Interviewer: The target is a bacterial ABM domain-containing protein: MYVTELLSWQAKDKVTDQAMVLAVEAMLDDLRSLPGFLFQNLSKDSQDNWVEVYFWRTAEDAHQSNERMANKASLQQLMQLIKPESLKMEVMTPLQDSGFFLKNNISL

The starting antibody Fv has heavy (HC) and light (LC) chains, each numbered sequentially: VH: QVQLVQSGAEVKKPGASVKVSCKASGYTFTNSAMNWVRQATGQGLEWMGWMFINVDVPGYAQKFQGRVTMTRNTSISTAYMELSSLRSEDTAVYYCARQDGDDDSENGFALDVWGQGTTVTVSS VL: QSVLTQPPSVSAAPGQKVTISCSGSSSNIRYFYVYWYQQLPGTAPKLLIYSNNKRPSGIPDRFSGSKSGTSATLGITGLQTGDEADYYCGTLDIQELLGMVFGGGTKLTVL

A model of the two together, with the target as the first chain:
Amino acid sequence: MYVTELLSWQAKDKVTDQAMVLAVEAMLDDLRSLPGFLFQNLSKDSQDNWVEVYFWRTAEDAHQSNERMANKASLQQLMQLIKPESLKMEVMTPLQDSGFFLKNNISL
Amino acid sequence: QVQLVQSGAEVKKPGASVKVSCKASGYTFTNSAMNWVRQATGQGLEWMGWMFINVDVPGYAQKFQGRVTMTRNTSISTAYMELSSLRSEDTAVYYCARQDGDDDSENGFALDVWGQGTTVTVSS
Amino acid sequence: QSVLTQPPSVSAAPGQKVTISCSGSSSNIRYFYVYWYQQLPGTAPKLLIYSNNKRPSGIPDRFSGSKSGTSATLGITGLQTGDEADYYCGTLDIQELLGMVFGGGTKLTVL
């Protein structure tokens, strides 16, 4: 069963939305090369928290991605934009979905 | 033959700075991050930060933000850690340690090779 | 702040088995690999276990690691007097912005 990984954080003072978006976009080539990568997006909530959602084929793929991305300069440069102690992460097992992956022939 | 050889012991007064060097040999210096870890006498290990050598990007532990600077000189395969505004509590052995992670290995953030340590004594 | 908790000391006789615990949280051990380091008296630390349960070349199989939830365990069987050392767990922590945190260390005495 695929898993959802949710991250949230607050930007350091004077970090623009564009700088944050560009820093997250700089990770995409690294992310797409990882085993089990299915989906990523970045949003900003009404409280100015940044929220990133991933889908991974398995919990192990999500777990290994944490170690593999942490070694990437792209992620380390993103971390420079984030307030310490604001970063949160949770990996969750879906209890329901709309069937998007099956309808698009993405085997899980 | 992977080795990390650190500079010699230092004695400093409070308020001074110290710069410890760590010369690497036996591997491609730019392929790994270099970590700095300290240990006061009879105390545990304390991570100070890392330097991603290939891109010249440091990451510092929150406790040392504003006092620590990590740099490198790739032409002589040497990493440096500088700690400023020294206090007696900074008396410790300072280690450099190589992070294995340049080949997508499962070692990720393993500190697989350590320098011999550099004793820094801060006393008045 | 994230804290990895280890017992301050453990002891056992030669030939016995001992375990050393490392307790963390969802900001570290739950989602990141655990590493173990051995520090013999007067020496630099040495990598003992990486990626939760794997041994570098040269580390005997009487050393083992495991992880469950937010906790990790180092196991040592067939204790020898040469195993007297300090043992540290380490892992990444998201609230240290993926920097490393260490446990407080455990002194093993072989009597």

All structures and binding effects here are computed, not measured.

How would binding shift if the binder took on LC tyrosine 31 to glycine?

Designer: It is predicted to weaken sharply. This CDR-L1 tyrosine lies against target strand residues Met89, Glu90 and Val91. It hydrogen-bonds to the Val91 backbone, and its own backbone bonds to target Asn66. The mutant cannot be placed reliably, but losing the whole side chain probably removes that grip on the strand.

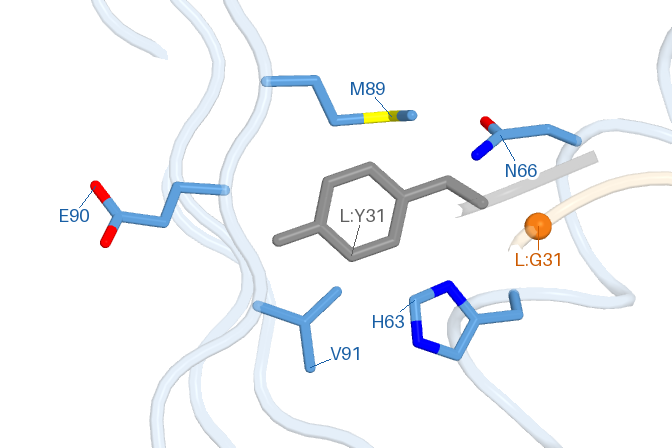
LC tyrosine 31 to glycine, with the old side chain gray, the new residue orange, and target His63, Asn66, Met89, Glu90 and Val91 blue. Dashes in these pictures mark polar contacts in a single prediction; only those that persist from model to model count as bonds in the text.

Interviewer: Is LC tyrosine 31 to glutamine something I'd regret ordering?

Designer: Probably; predicted binding gets worse. The mutant's geometry is uncertain. Glutamine can form hydrogen bonds, but like glycine it lacks a ring to cover the target strand, which may explain both losses. LC Tyr31 stays.

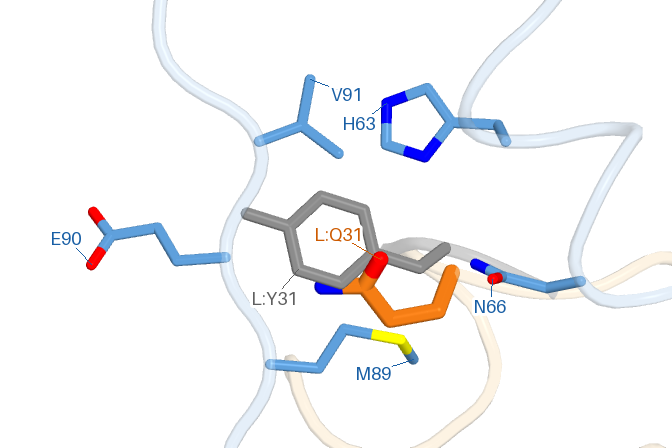
LC tyrosine 31 to glutamine, with target His63, Asn66, Met89, Glu90 and Val91.

Interviewer: How does HC valine 57 to isoleucine fare against the parent sequence?

Designer: It fares worse in the predictions. The valine, in CDR-H2, only grazes target helix residues Gln77 and Gln80. No dependable arrangement emerges for the mutant, so the contacts don't explain the loss.

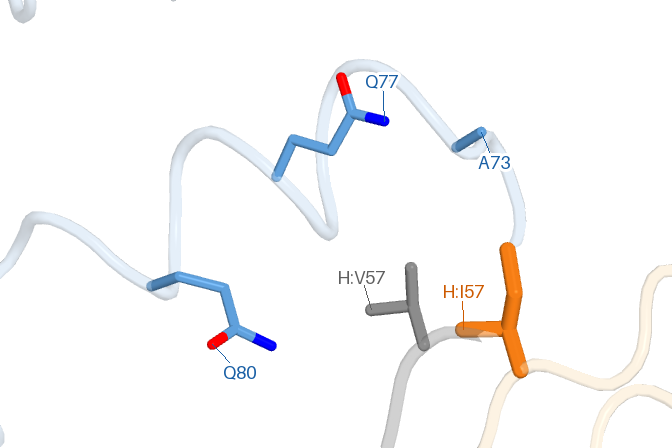
HC valine 57 to isoleucine, near target Ala73, Gln77 and Gln80.

Interviewer: Does LC isoleucine 94 to alanine bring about stronger binding?

Designer: No, modelled binding weakens greatly. This CDR-L3 isoleucine rests against target Leu87 and Met89. Where the mutant settles is unclear, but alanine's lone methyl group is probably too short to cover that hydrophobic pair.

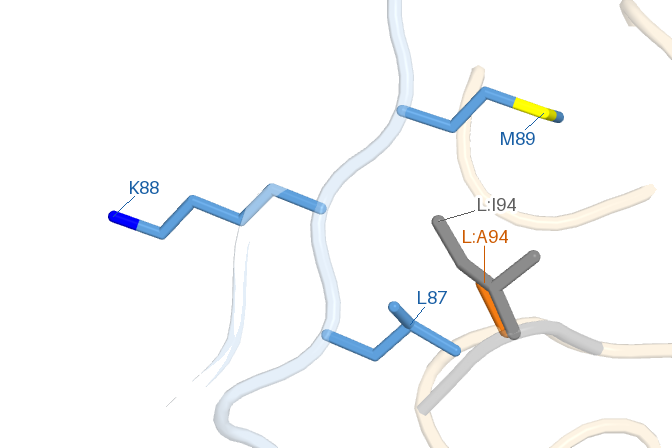
LC isoleucine 94 to alanine, overlaid on the parent's pose, with target Leu87, Lys88 and Met89.

Interviewer: Is binding diminished with LC leucine 97 to serine?

Designer: Yes, it is predicted to be. The leucine, also in CDR-L3, meets a nonpolar patch of target Met79, Ile82, Pro84 and Leu87. A small, polar serine seems poorly suited to burying that surface, though the mutant's structure is uncertain.

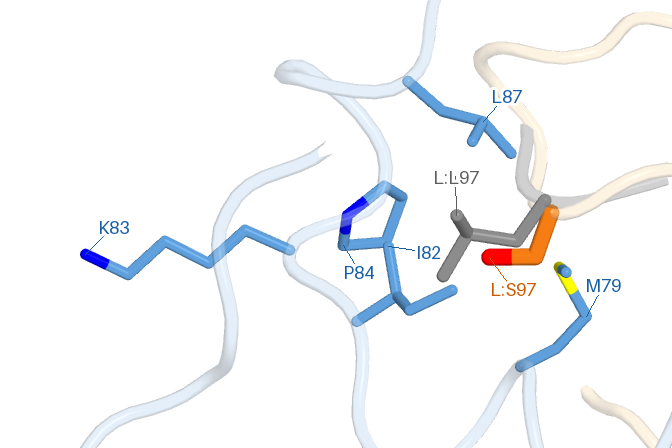
LC leucine 97 to serine, with target Met79, Ile82, Lys83, Pro84 and Leu87.

Interviewer: How does LC phenylalanine 32 to histidine compare with the parent sequence in affinity?

Designer: It is expected to fall far short. The CDR-L1 phenylalanine contacts target Asn66 and Met89, spanning a helix and a strand. The mutant has no trustworthy placement, but histidine's smaller, more polar ring may be a poorer partner for methionine.

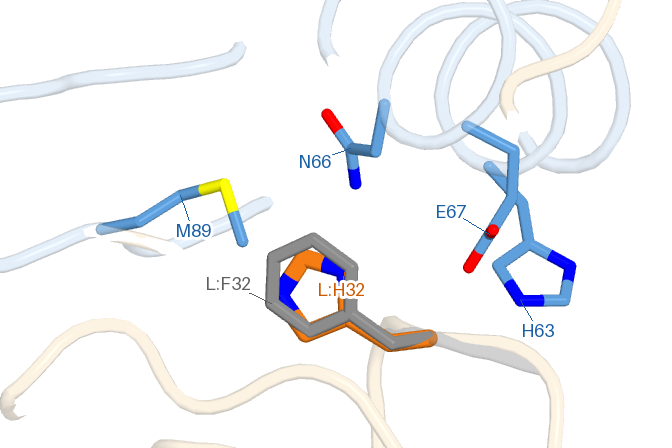
LC phenylalanine 32 to histidine, overlaid on the parent's pose, with target His63, Asn66, Glu67 and Met89.

Interviewer: How would binding shift with HC glycine 108 to tyrosine?

Designer: The prediction is that it weakens. This CDR-H3 glycine hydrogen-bonds through its backbone to target Asn71. A bulky ring might crowd that approach or reshape the loop, although the mutant's contacts are unresolved. The starting design remains the parent sequence.

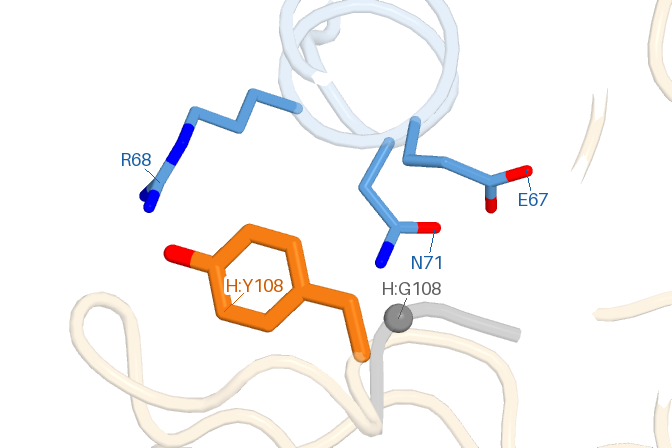
HC glycine 108 to tyrosine, near target Glu67, Arg68 and Asn71.

Interviewer: Would I regret ordering HC phenylalanine 109 to proline?

Designer: No, predicted binding improves greatly. Both residues touch target Ala70 from CDR-H3. Elsewhere, HC Val57 now settles against target Gln76 and Gln77, while LC Gln95 loses contact with target Glu85. Proline is compact and restricts the backbone, so it may steady the loop and let the antibody sit differently. This mutant becomes the parent sequence.

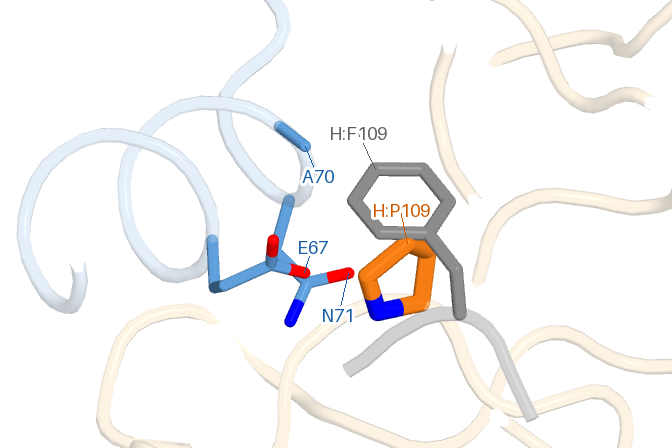
HC phenylalanine 109 to proline, with target Glu67, Ala70 and Asn71.

Interviewer: How does LC phenylalanine 32 to asparagine fare against that parent sequence?

Designer: Far worse, by prediction. The mutant's orientation is in doubt, but a short polar amide probably cannot replace the ring's broad contact with target Asn66 and Met89.

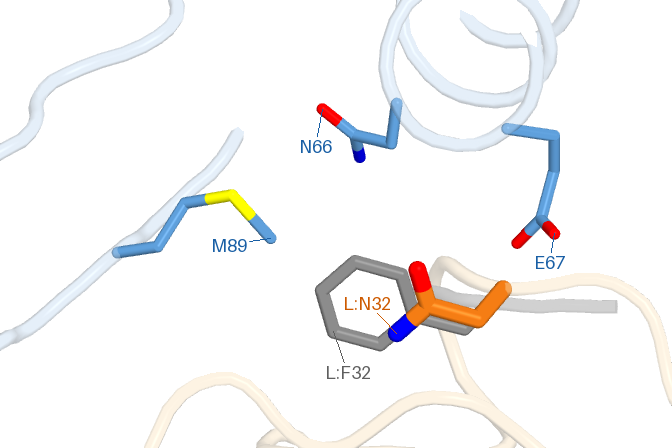
LC phenylalanine 32 to asparagine, overlaid on the parent's pose, with target Asn66, Glu67 and Met89.

Interviewer: Does LC phenylalanine 32 to serine strengthen binding?

Designer: No, computed binding drops steeply, again without a reliable structure. Serine would offer little surface to target Asn66 and Met89. Histidine, asparagine and serine are all smaller and more polar than phenylalanine, which suggests this spot needs nonpolar bulk. LC Phe32 stays.

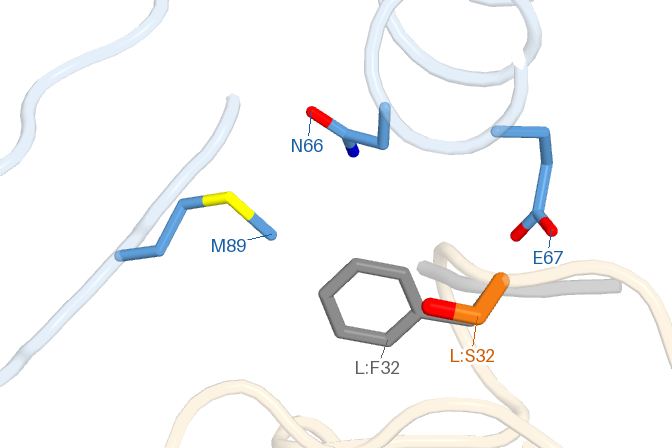
LC phenylalanine 32 to serine, overlaid on the parent's pose, with target Asn66, Glu67 and Met89.

Interviewer: Is binding diminished with LC tyrosine 33 to asparagine?

Designer: No, it is predicted to stay about the same. Either CDR-L1 residue lies against target Glu67 and bonds to it through the LC backbone. Tyrosine's hydrogen bond to target Glu60 gives way to one from asparagine to target His63, plausibly an even trade. The parent sequence keeps tyrosine.

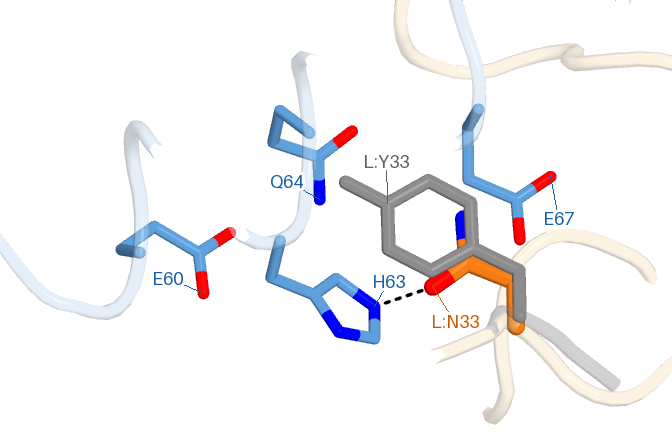
LC tyrosine 33 to asparagine, with target Glu60, His63, Gln64 and Glu67.

Interviewer: How does HC valine 57 to leucine compare in affinity?

Designer: It is predicted to outperform the parent sequence. Leucine keeps valine's contacts with target Gln76 and Gln77 and also reaches Ala73 on the same helix. Isoleucine is equally large yet fared worse, so branching farther from the backbone may matter. However, that mutant lacked HC Pro109, so shape is not the only difference. Leucine is carried forward.

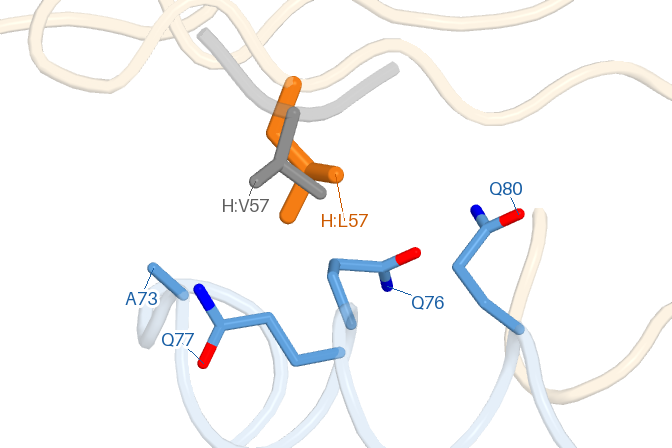
HC valine 57 to leucine, with target Ala73, Gln76, Gln77 and Gln80.

Interviewer: How would binding shift if this parent sequence took on LC leucine 97 to serine?

Designer: It is expected to weaken here too. Leucine covers target Met79, Ile82, Pro84 and Leu87, whereas serine only brushes Met79 and Pro84. Neighbouring LC Leu98 picks up target Leu87, apparently without making up for the lost hydrophobic contact. LC Leu97 stays.

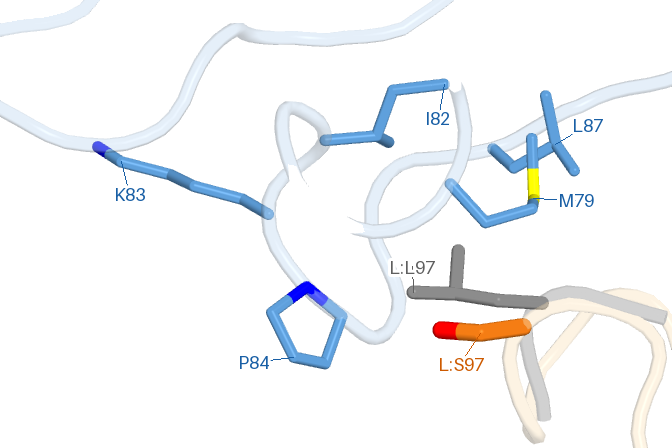
LC leucine 97 to serine, beside target Met79, Ile82, Lys83, Pro84 and Leu87.

Interviewer: Is LC asparagine 52 to serine a mutation I'd regret?

Designer: Not really; predicted binding is about unchanged. Neither residue keeps a consistent hold on the target from this CDR-L2 position. Elsewhere, the backbone hydrogen bond from HC Asp100 to target Asn71 disappears, as does the salt bridge from HC Asp103 to target Lys72. The contacts don't explain why that costs so little. The mutation is not kept.

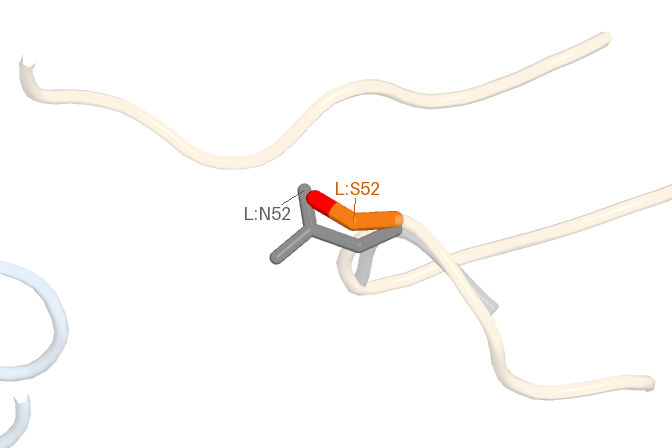
LC asparagine 52 to serine, with no target residue close enough to draw.

Interviewer: Briefly, how does HC tryptophan 50 to serine fare?

Designer: It fares better in the predictions. Both residues hydrogen-bond to target Gln76 from CDR-H2. With serine, the HC Leu57 backbone also bonds to that glutamine, and HC Gln99 bonds to the backbone of target Ala70. Removing the bulky ring may let these loops settle closer. HC Ser50 joins the parent sequence.

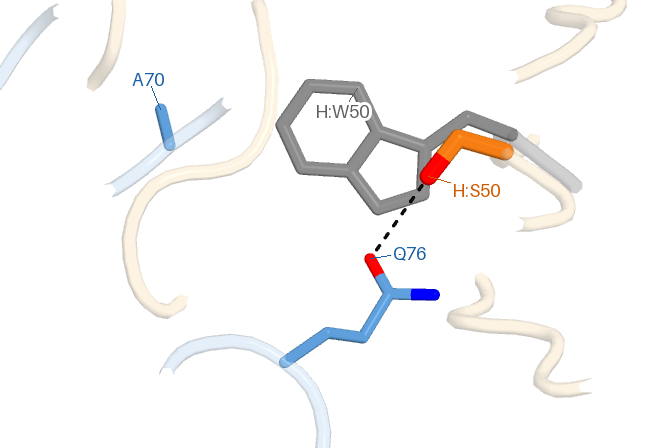
HC tryptophan 50 to serine, with target Ala70 and Gln76.

Interviewer: Does HC glycine 101 to valine bring about stronger binding?

Designer: Yes, stronger binding is predicted. The CDR-H3 glycine hardly reaches target Asn71, whereas valine supplies a side chain to rest against it. LC Tyr33 also gains close contact with target Glu60, and LC Leu98 with target Met79. The added surface and a less flexible loop could both contribute. The valine is kept.

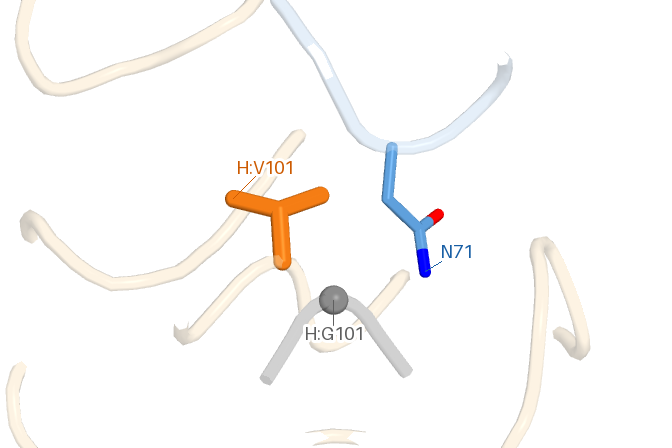
HC glycine 101 to valine, beside target Asn71.

Interviewer: Which design ranks best overall?

Designer: The one combining four HC mutations: tryptophan 50 to serine, valine 57 to leucine, glycine 101 to valine and phenylalanine 109 to proline. Its predicted binding is far better than the starting design's, and its interface is modelled with confidence.

Its sequence is: VH: QVQLVQSGAEVKKPGASVKVSCKASGYTFTNSAMNWVRQATGQGLEWMGSMFINVDLPGYAQKFQGRVTMTRNTSISTAYMELSSLRSEDTAVYYCARQDVDDDSENGPALDVWGQGTTVTVSS VL: QSVLTQPPSVSAAPGQKVTISCSGSSSNIRYFYVYWYQQLPGTAPKLLIYSNNKRPSGIPDRFSGSKSGTSATLGITGLQTGDEADYYCGTLDIQELLGMVFGGGTKLTVL

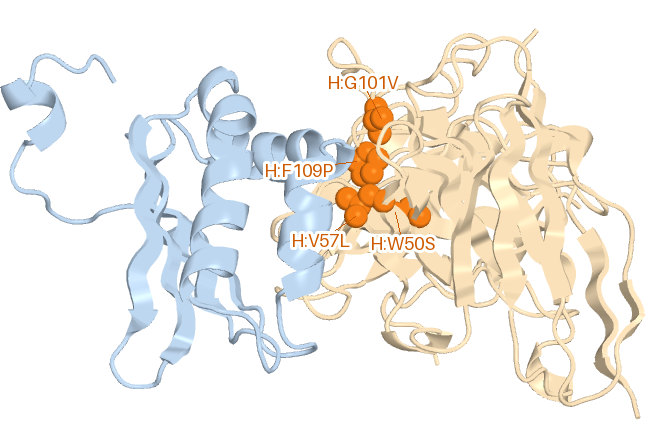
The whole final complex, with the target pale blue, the binder pale orange, and side chains that differ from the start as orange spheres.

Interviewer: What does this target want from a binder?

Designer: On the LC, the predictions favor aromatic and hydrophobic side chains. LC Tyr31 covers the target strand from Met89 to Val91, and LC Phe32 spans target Asn66 and Met89. LC Ile94 and Leu97 meet the nonpolar surface around target Met79, Ile82, Leu87 and Met89. Avoid smaller or more polar replacements at those four positions. LC 33, facing target Glu67, accepts tyrosine or asparagine, and LC 52 accepts asparagine or serine.

On the HC, they favor a close fit to the target stretch from Ala70 to Gln80. That means proline at 109 against target Ala70, valine at 101 against target Asn71, a small hydrogen-bonding serine at 50 for target Gln76, and leucine at 57 along the helix. Keep glycine at HC 108 for its backbone bond to target Asn71. Be wary of isoleucine at HC 57, and avoid large aromatic rings at HC 50, 108 and 109, where compact residues are predicted to bind better.